The target is an SSCRP protein from the fungus Fusarium, possibly a single domain of it, and the binder is a 123-residue nanobody.

Target sequence: MKFTALITSLALASSGLAAAIEKRTYDVVLYTCPVPAGQPPTPEAEMAKAYSYACIHSFGCQHSVAPVLVDREFIGDCLNCPMNIPQATDGCILVPQ

Starting nanobody: QVQLQESGGGLVQAGGSLRLSCAASGQTFSIRIMGWFRQAPGKEREFVALIIWRGGRTYYADSVQGRFTISRDNAETTVYLQMNSLKPEDTAVYYCAASLLFAGKSSERYAYWGQGTQVTVSS

A model of the two together, with the target as the first chain:
Amino acid sequence: MKFTALITSLALASSGLAAAIEKRTYDVVLYTCPVPAGQPPTPEAEMAKAYSYACIHSFGCQHSVAPVLVDREFIGDCLNCPMNIPQATDGCILVPQ
Amino acid sequence: QVQLQESGGGLVQAGGSLRLSCAASGQTFSIRIMGWFRQAPGKEREFVALIIWRGGRTYYADSVQGRFTISRDNAETTVYLQMNSLKPEDTAVYYCAASLLFAGKSSERYAYWGQGTQVTVSS
């Protein structure tokens, strides 16, 4: 997962601009992260760390709740997310809003 | 706060069908998932089915897969459990449950519960 691929010149918003636009978020969104076919599920503790990183740094949300494994899919919550969250990234797919 | 009320339970012969309803009221806008659990006398409460409120994804216990269908009313905050091909081992009190976060199949993760409706399947 890479935020360091961003060009640092114009891509970084000034602190003033970021503060002026921050008013719409999703309180809770769900992502589902399928276990690859033929592979064992990632251990829960390891998955919780990976999901937290993805939720905050790839999806742009403020917090995460550790995902739960159901029928070979990890499903977790991300909290306080921007309205333009990714439909799919890091092996996870946004549950429709 | 969310309040849940089940209905539709009763006595039915093996092979028959029933449809349970669960009406949610209160702060229902925040509900993310609803599910059904059941508890037979002397047994632990067990997962039956869940539906993720938005998008309508569903998951079932192996023991009811293909016989039971969970669904929701798009216009109301109501969840249904259509139970077909009922067996005596389906006899239990059925509970509706809801969560503001994804709770999966674990009953202890659900914050809101109805008072239950009895289903009795006679042979």
């Amino acid at each position: 997962m890479k935020f360091t691929a961003l060009i640092t010149s114009l891509a970084l918003a000034s602190s003033g601009l970021a503060a002026a636009i921050e008013k719409r978020t999703y309180d809770v969104v769900l992502y589902t992260c399928p276990v690859p076919a033929g592979q064992p599920p990632t251990p829960e503790a390891e998955m919780a760390k990976a999901y937290s990183y993805a939720c905050i740094h790839s999806f742009g949300c403020q917090h995460s709740v550790a995902p739960v494994l159901v029928d070979r899919e990890f499903i977790g919550d991300c909290l306080n997310c921007p309205m333009n969250i990714p439909q799919a990234t890091d092996g996870c797919i946004l549950v429709p809003q | 706060q969310v309040q849940l009320q089940e209905s539709g339970g009763g006595l039915v012969q093996a092979g028959g069908s029933l449809r349970l309803s669960c009406a949610a009221s209160g702060q229902t806008f925040s509900i993310r998932i609803m599910g059904w659990f059941r508890q037979a006398p002397g047994k632990e409460r067990e997962f039956v089915a869940l539906i993720i409120w938005r998008g309508g994804r569903t998951y079932y216990a192996d023991s009811v897969q293909g016989r039971f269908t969970i669904s929701r009313d798009n216009a109301e905050t109501t969840v249904y459990l259509q139970m077909n091909s009922l067996k005596p081992e389906d006899t239990a009190v059925y509970y509706c449950a809801a969560s503001l976060l994804f709770a999966g199949k674990s009953s202890e993760r659900y914050a809101y519960w109805g008072q239950g409706t009895q289903v009795t399947v006679s042979s």

The site lies mostly on the target's strands. Its hydrophobic residues include Val28, Leu30, Val65, Val68, Val70 and Ile75, with the acidic Asp71, Glu73 and Asp77 alongside and a loop running from Val95 to Gln97 nearby. Residues are numbered sequentially along each chain, without an antibody numbering scheme.

All structures and reported effects come from computational prediction, not from measurement. Each step mutates the template, meaning the best nanobody so far, and is compared with it.

## Step 1: Y59F

Y59F outperforms the starting design in silico. In CDR2, Tyr59 packs against the target's Val70, Asp71 and Ile75 and hydrogen-bonds to its Glu73. Phenylalanine keeps the packing but gives up the bond, and the binder's Arg57 stops packing on target Thr32. The ring appears to be what matters, while the hydroxyl may not repay the cost of shedding water. Y59F enters the template.

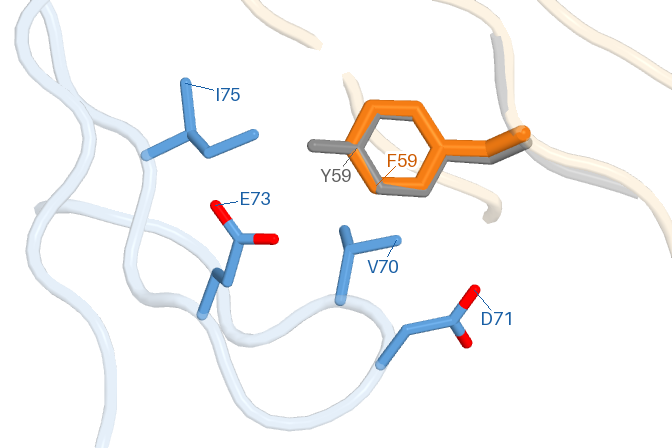
Y59F beside Val70, Asp71, Glu73 and Ile75, with the old side chain gray, the new one orange and target residues blue. Only one of the repeated predictions is pictured each time, with dashes for its possible hydrogen bonds; only those that persist from model to model count as bonds in the text.

## Step 2: I33T

With I33T, the nanobody outperforms the template in silico. Neither side chain at this CDR1 position makes steady contact with the target, but Arg109 in CDR3 now packs on target Val68. The smaller, more polar threonine may act indirectly, by changing how the loops settle. I33T is carried forward.

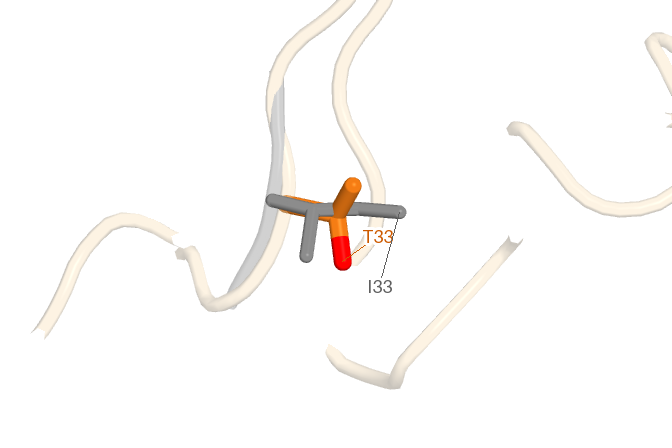
I33T, with no target residue close enough to be drawn.

## Step 3: R32N+G55L

R32N+G55L underperforms by a wide margin in silico. In the template, Arg32 of CDR1 forms a salt bridge with the target's Asp27, hydrogen-bonds to its Val28 backbone and packs on Val28 and Leu30. The shorter asparagine retains only Leu30. In CDR2, Leu55 rests on target Val95, where glycine merely grazed Pro96, and the binder's Lys105 loses its packing on target Val70. Either mutation could be responsible, and neither is kept.

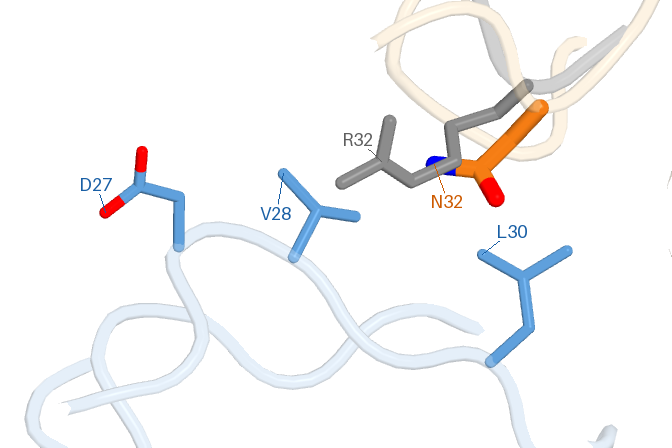
R32N with target Asp27, Val28 and Leu30.

## Step 4: F102Y

The F102Y variant underperforms the template in silico. Phe102 in CDR3 sits among the target's Leu30, Val68, Val70 and Ile75, with a backbone hydrogen bond to Asp77. With tyrosine the pose shifts: the residue leaves Val70 and reaches Val65 and Gly76, still bonding to Asp77. The binder's Arg32 abandons target Val28 and Leu30 for a salt bridge with Asp77. The new contacts apparently do not compensate for the disturbed hydrophobic fit, so Phe102 stays.

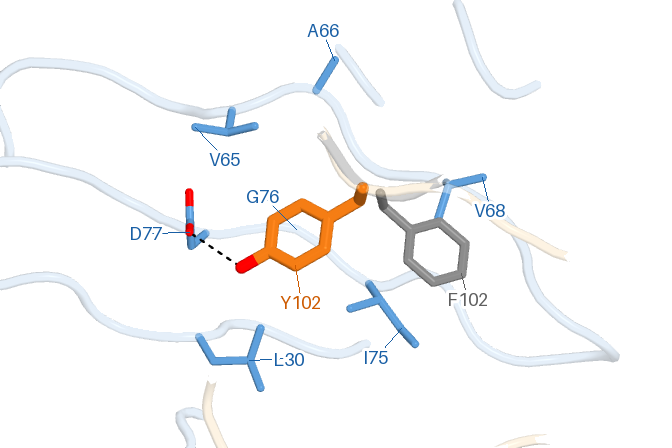
F102Y, the old binder laid onto the new pose, with target Leu30, Val65, Val68, Ile75 and Asp77.

## Step 5: I52T+K105R

In silico, I52T+K105R underperforms severely. Threonine at CDR2 position 52 still touches target Leu30, though it offers less nonpolar surface than isoleucine. In CDR3, Arg105 preserves the lysine's salt bridge with target Asp71 but not its packing on Val70. Both changes plausibly weaken hydrophobic contact, but their shares cannot be separated. The template stands.

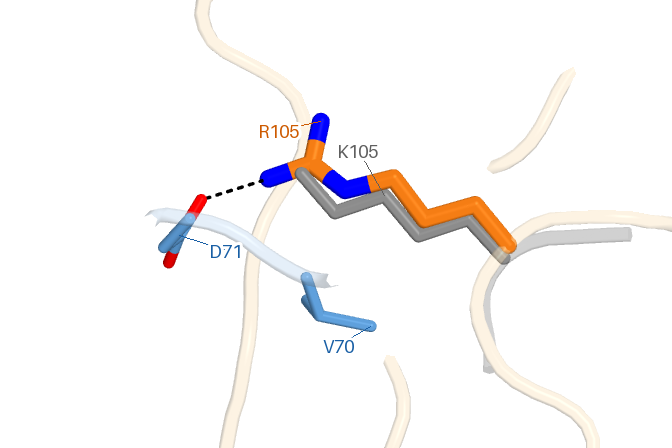
K105R next to target Val70 and Asp71.

## Step 6: G55L+F59P

G55L+F59P heavily underperforms in silico. The prediction gives no reliable binding arrangement, so the new contacts are unknown. Proline removes the ring that covered target Val70, Asp71 and Ile75 and constrains the backbone, while leucine replaces a flexible glycine. Either could disturb CDR2, and both are discarded.

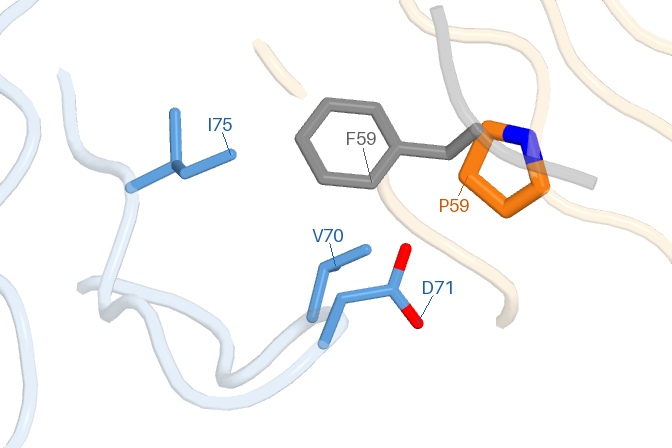
F59P with target Val70, Asp71 and Ile75.

## Step 7: R32Y+R54K

The pair R32Y+R54K greatly underperforms the template in silico. Tyr32 keeps the packing and backbone hydrogen bond at target Val28, but loses Leu30 and the salt bridge to Asp27. Lys54 in CDR2 lies against target Gln97 just as arginine did. The visible losses are at position 32, although a cost from the lysine cannot be excluded. The pair is dropped.

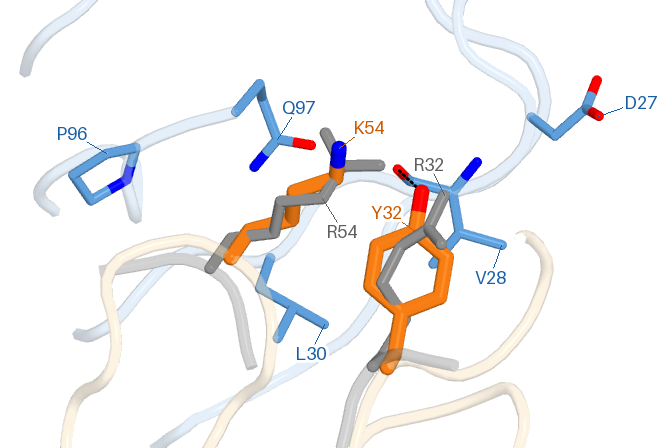
R32Y and R54K among target Asp27, Val28, Leu30, Pro96 and Gln97.

## Step 8: F102L

F102L underperforms sharply in silico. Leucine touches the target's Val68, Ile75, Gly76 and Asp77, but loses Leu30, Val70 and the backbone hydrogen bond. The binder's Arg32 again turns to target Asp77, and its Arg54 moves from target Gln97 to Val28. Hydrophobicity alone seems insufficient, since leucine lacks the broad, flat ring that spans this patch. Phenylalanine is retained.

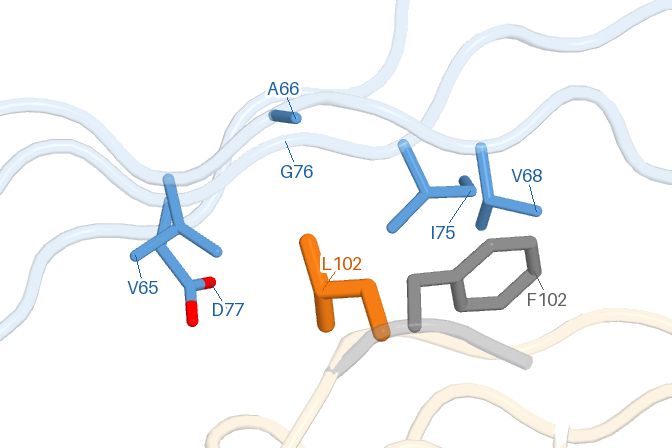
F102L, the old binder laid onto the new pose, with target Val65, Val68, Ile75, Gly76 and Asp77.

## Step 9: F102H

Histidine at the same position, F102H, also underperforms in silico. It hydrogen-bonds to target Asp77 and packs much as leucine does, missing Leu30 and Val70, while the binder's Arg32 leaves target Val28 and Leu30. Tyrosine and histidine both cost less than leucine, which suggests that a ring helps and that a nonpolar ring fits best. The template is unchanged.

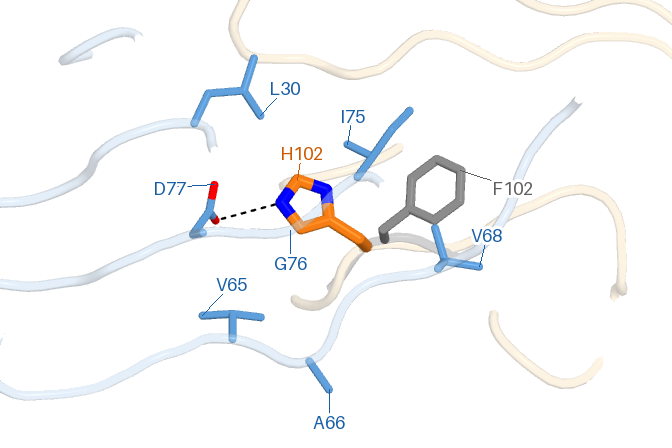
F102H, the old binder laid onto the new pose, with target Leu30, Val68, Ile75, Gly76 and Asp77.

## Step 10: F59L

F59L underperforms by a large margin in silico. No dependable pose emerges for the complex. Because this mutation comes alone, it shows that a hydrophobic side chain is not enough at position 59. The aromatic face is probably needed to cover target Val70 and Ile75, and Phe59 remains.

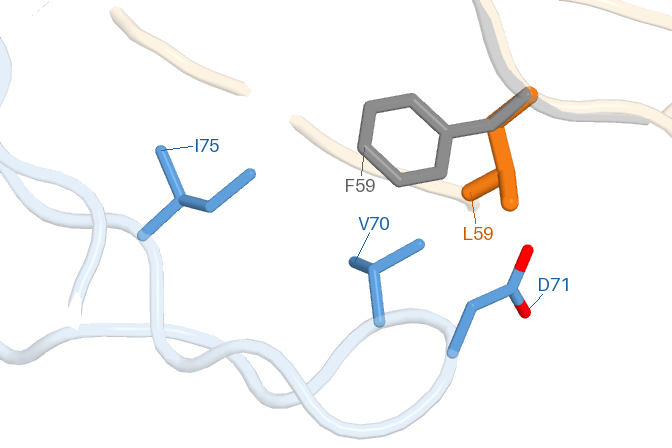
F59L, the variant laid onto the earlier design's pose, with target Val70, Asp71 and Ile75.

## Step 11: R109W

In silico, R109W underperforms markedly. Arg109 packs on target Val68, whereas the tryptophan variant cannot be placed on the target with confidence. A rigid double ring may not fit where a slender, flexible chain does, or the positive charge may matter near this acidic site. Arginine is kept.

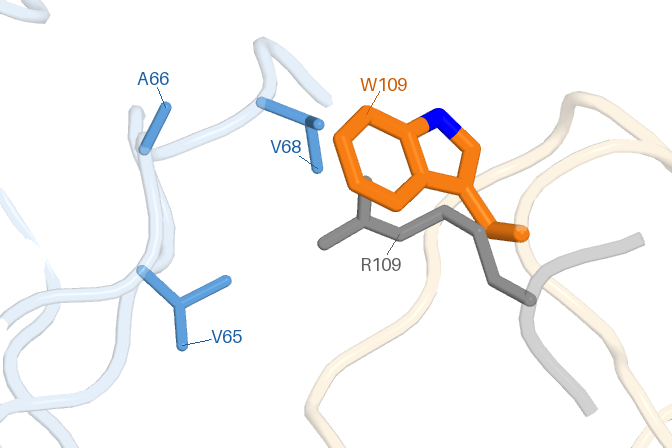
R109W near target Val65, Ala66 and Val68.

## Step 12: F59Y

The reversion F59Y underperforms the template in silico. Tyrosine regains its hydrogen bond to target Glu73 and packs on the same Val70, Asp71 and Ile75. This agrees with step 1, now with Thr33 present: an extra hydrogen bond need not improve a design. The reversion is not adopted.

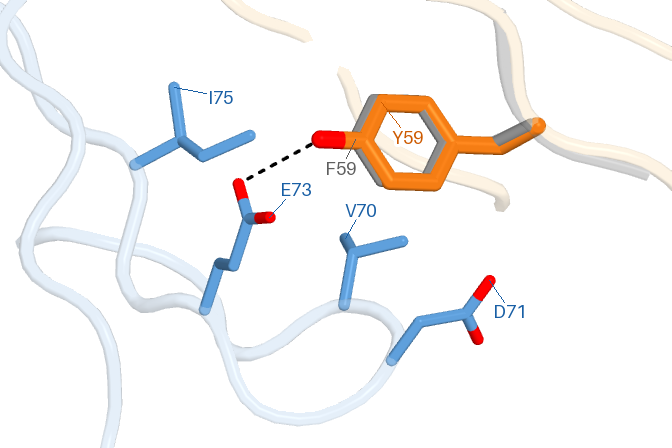
F59Y with target Val70, Asp71, Glu73 and Ile75.

## Step 13: R32Y+R109V

Combining R32Y+R109V gives a variant that underperforms drastically in silico. Its position on the target is uncertain. The mutations remove two positive charges, along with the side chains that lay on target Val28 and Leu30 in one case and Val68 in the other. The loss cannot be assigned to either, and both are set aside.

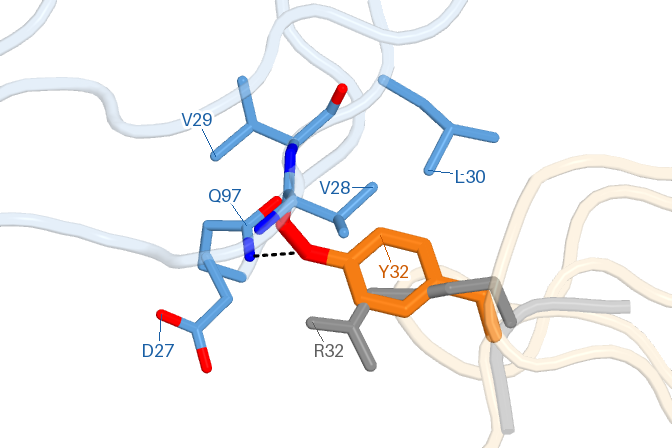
R32Y with target Asp27, Val28, Val29, Leu30 and Gln97.

## Step 14: L100E

L100E performs on a par with the template in silico. Leucine and glutamate at this CDR3 position both only brush target Val28. Tolerance of so large a chemical change suggests that the side chain contributes little to the interface. With nothing gained, the template keeps Leu100.

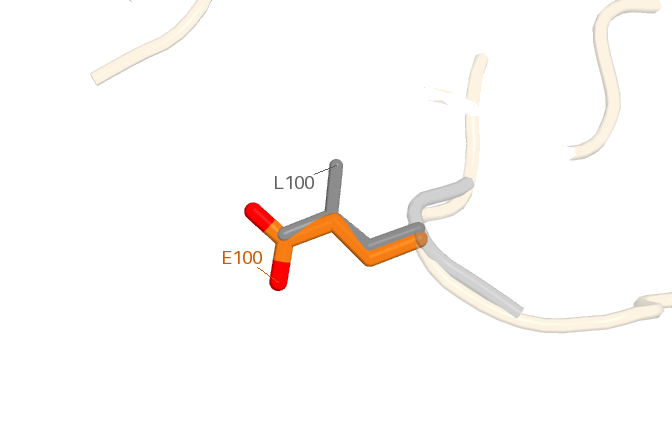
L100E, with no target residue near enough to be shown.

## Step 15: I52V

Shortening a side chain with I52V yields a design that underperforms in silico. Ile52 packs on target Leu30, while valine, one carbon smaller, only skims Leu30 and Val95. The binder's Lys105 also loses its packing on target Val70. Isoleucine's extra bulk seems to help seat the nanobody, and it stays.

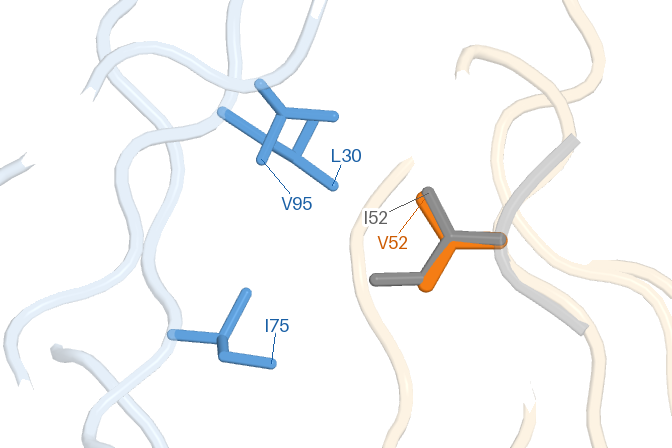
I52V with target Leu30, Ile75 and Val95.

## Step 16: R109F

R109F substantially underperforms the template in silico. As with tryptophan, no trustworthy pose replaces the one in which arginine meets target Val68. Both aromatic substitutions therefore fare badly, although neither reveals whether shape or charge is the cause. Arg109 remains.

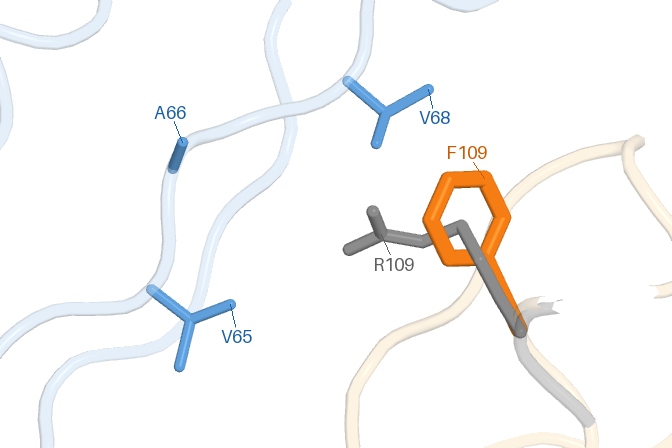
R109F, the variant laid onto the earlier design's pose, with target Val65, Ala66 and Val68.

## Step 17: F59M+L100I

In silico, F59M+L100I falls far short of the template. The predicted complex is too uncertain to show contacts. Position 100 tolerated glutamate and position 59 did not tolerate leucine, so losing the ring over target Val70 and Ile75 is the likelier cause, though it is not isolated here. Neither mutation is kept.

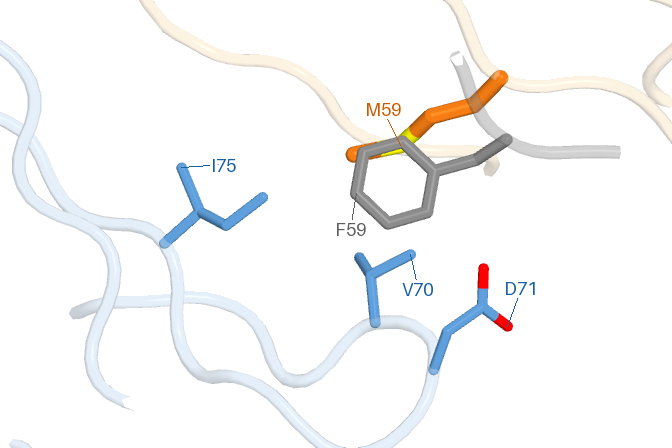
F59M beside target Val70, Asp71 and Ile75.

## Step 18: R32I+S107A

R32I+S107A outperforms the template in silico. Ile32 gives up the salt bridge to target Asp27 and the hydrogen bond to the Val28 backbone, but packs on both Val28 and Leu30. The binder's Arg54 now bonds to that backbone and to target Gln97. Position 107 in CDR3 has no steady target contact as serine or alanine. Isoleucine may suit the hydrophobic pair while Arg54 takes over the polar role, but the credit cannot be divided between the mutations. Both join the template.

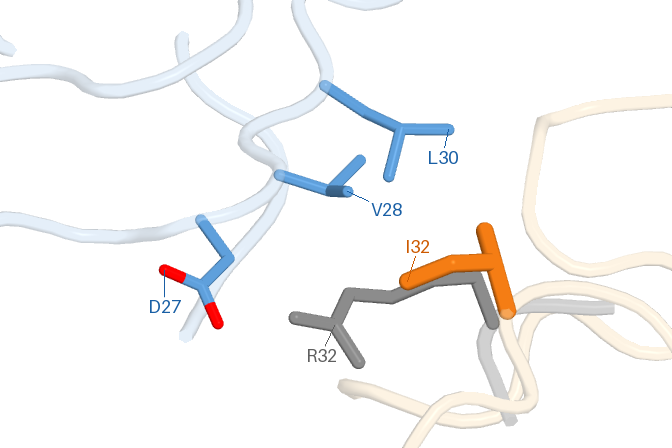
R32I with target Asp27, Val28 and Leu30.

## Step 19: I32Y+I52Y

I32Y+I52Y strongly underperforms the new template in silico. Before the change, Ile32 packs on target Val28 and Leu30, and Ile52 lightly touches target Ile75 and Val95. Afterward, no pose is predicted with confidence. Two bulky tyrosines may crowd the interface, though either alone might be to blame. Both isoleucines stay.

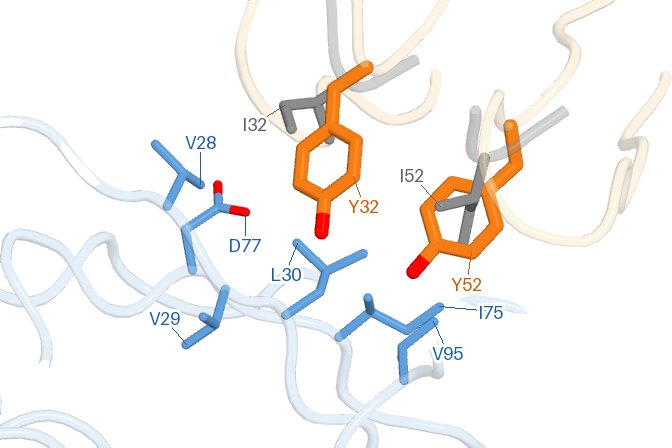
I32Y and I52Y with target Val28, Val29, Leu30, Ile75, Asp77 and Val95.

The best design is the one from step 18, carrying R32I+I33T+Y59F+S107A. It far outperforms the starting nanobody in silico, and its interface is predicted with confidence.

Final nanobody: QVQLQESGGGLVQAGGSLRLSCAASGQTFSIITMGWFRQAPGKEREFVALIIWRGGRTFYADSVQGRFTISRDNAETTVYLQMNSLKPEDTAVYYCAASLLFAGKSAERYAYWGQGTQVTVSS

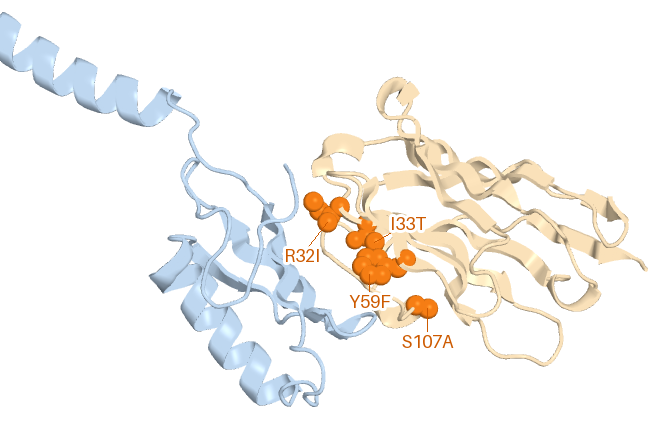
The final complex, with the target pale blue, the binder pale orange and side chains that differ from the start as orange spheres.

The predictions favor a binder that covers this target's hydrophobic strands with two phenylalanines. Phe102 spans the target's Leu30, Val68, Val70 and Ile75, and Phe59 lies on its Val70, Asp71 and Ile75. Aliphatic residues complete the cover, with Ile32 on target Val28 and Leu30 and Leu101 on target Val28, Val65 and Asp77. Isoleucine is preferred to valine at binder position 52, and threonine to isoleucine at 33, where any benefit appears indirect.

Long, basic side chains surround this core. Arg57 pairs with target Glu73, Lys105 pairs with target Asp71 while packing on Val70, Arg54 bonds to target Gln97 and the Val28 backbone, and Arg109 rests on target Val68. Of these, only Arg109 is tested on its own.

The predictions argue against leucine or a polar ring at binder positions 59 and 102, and against aromatic residues at 109. Tyrosine at 32 appears only in poorly performing pairs and is best treated with caution. On this surface, well-fitted nonpolar packing is favored over a hydrogen bond added at the core.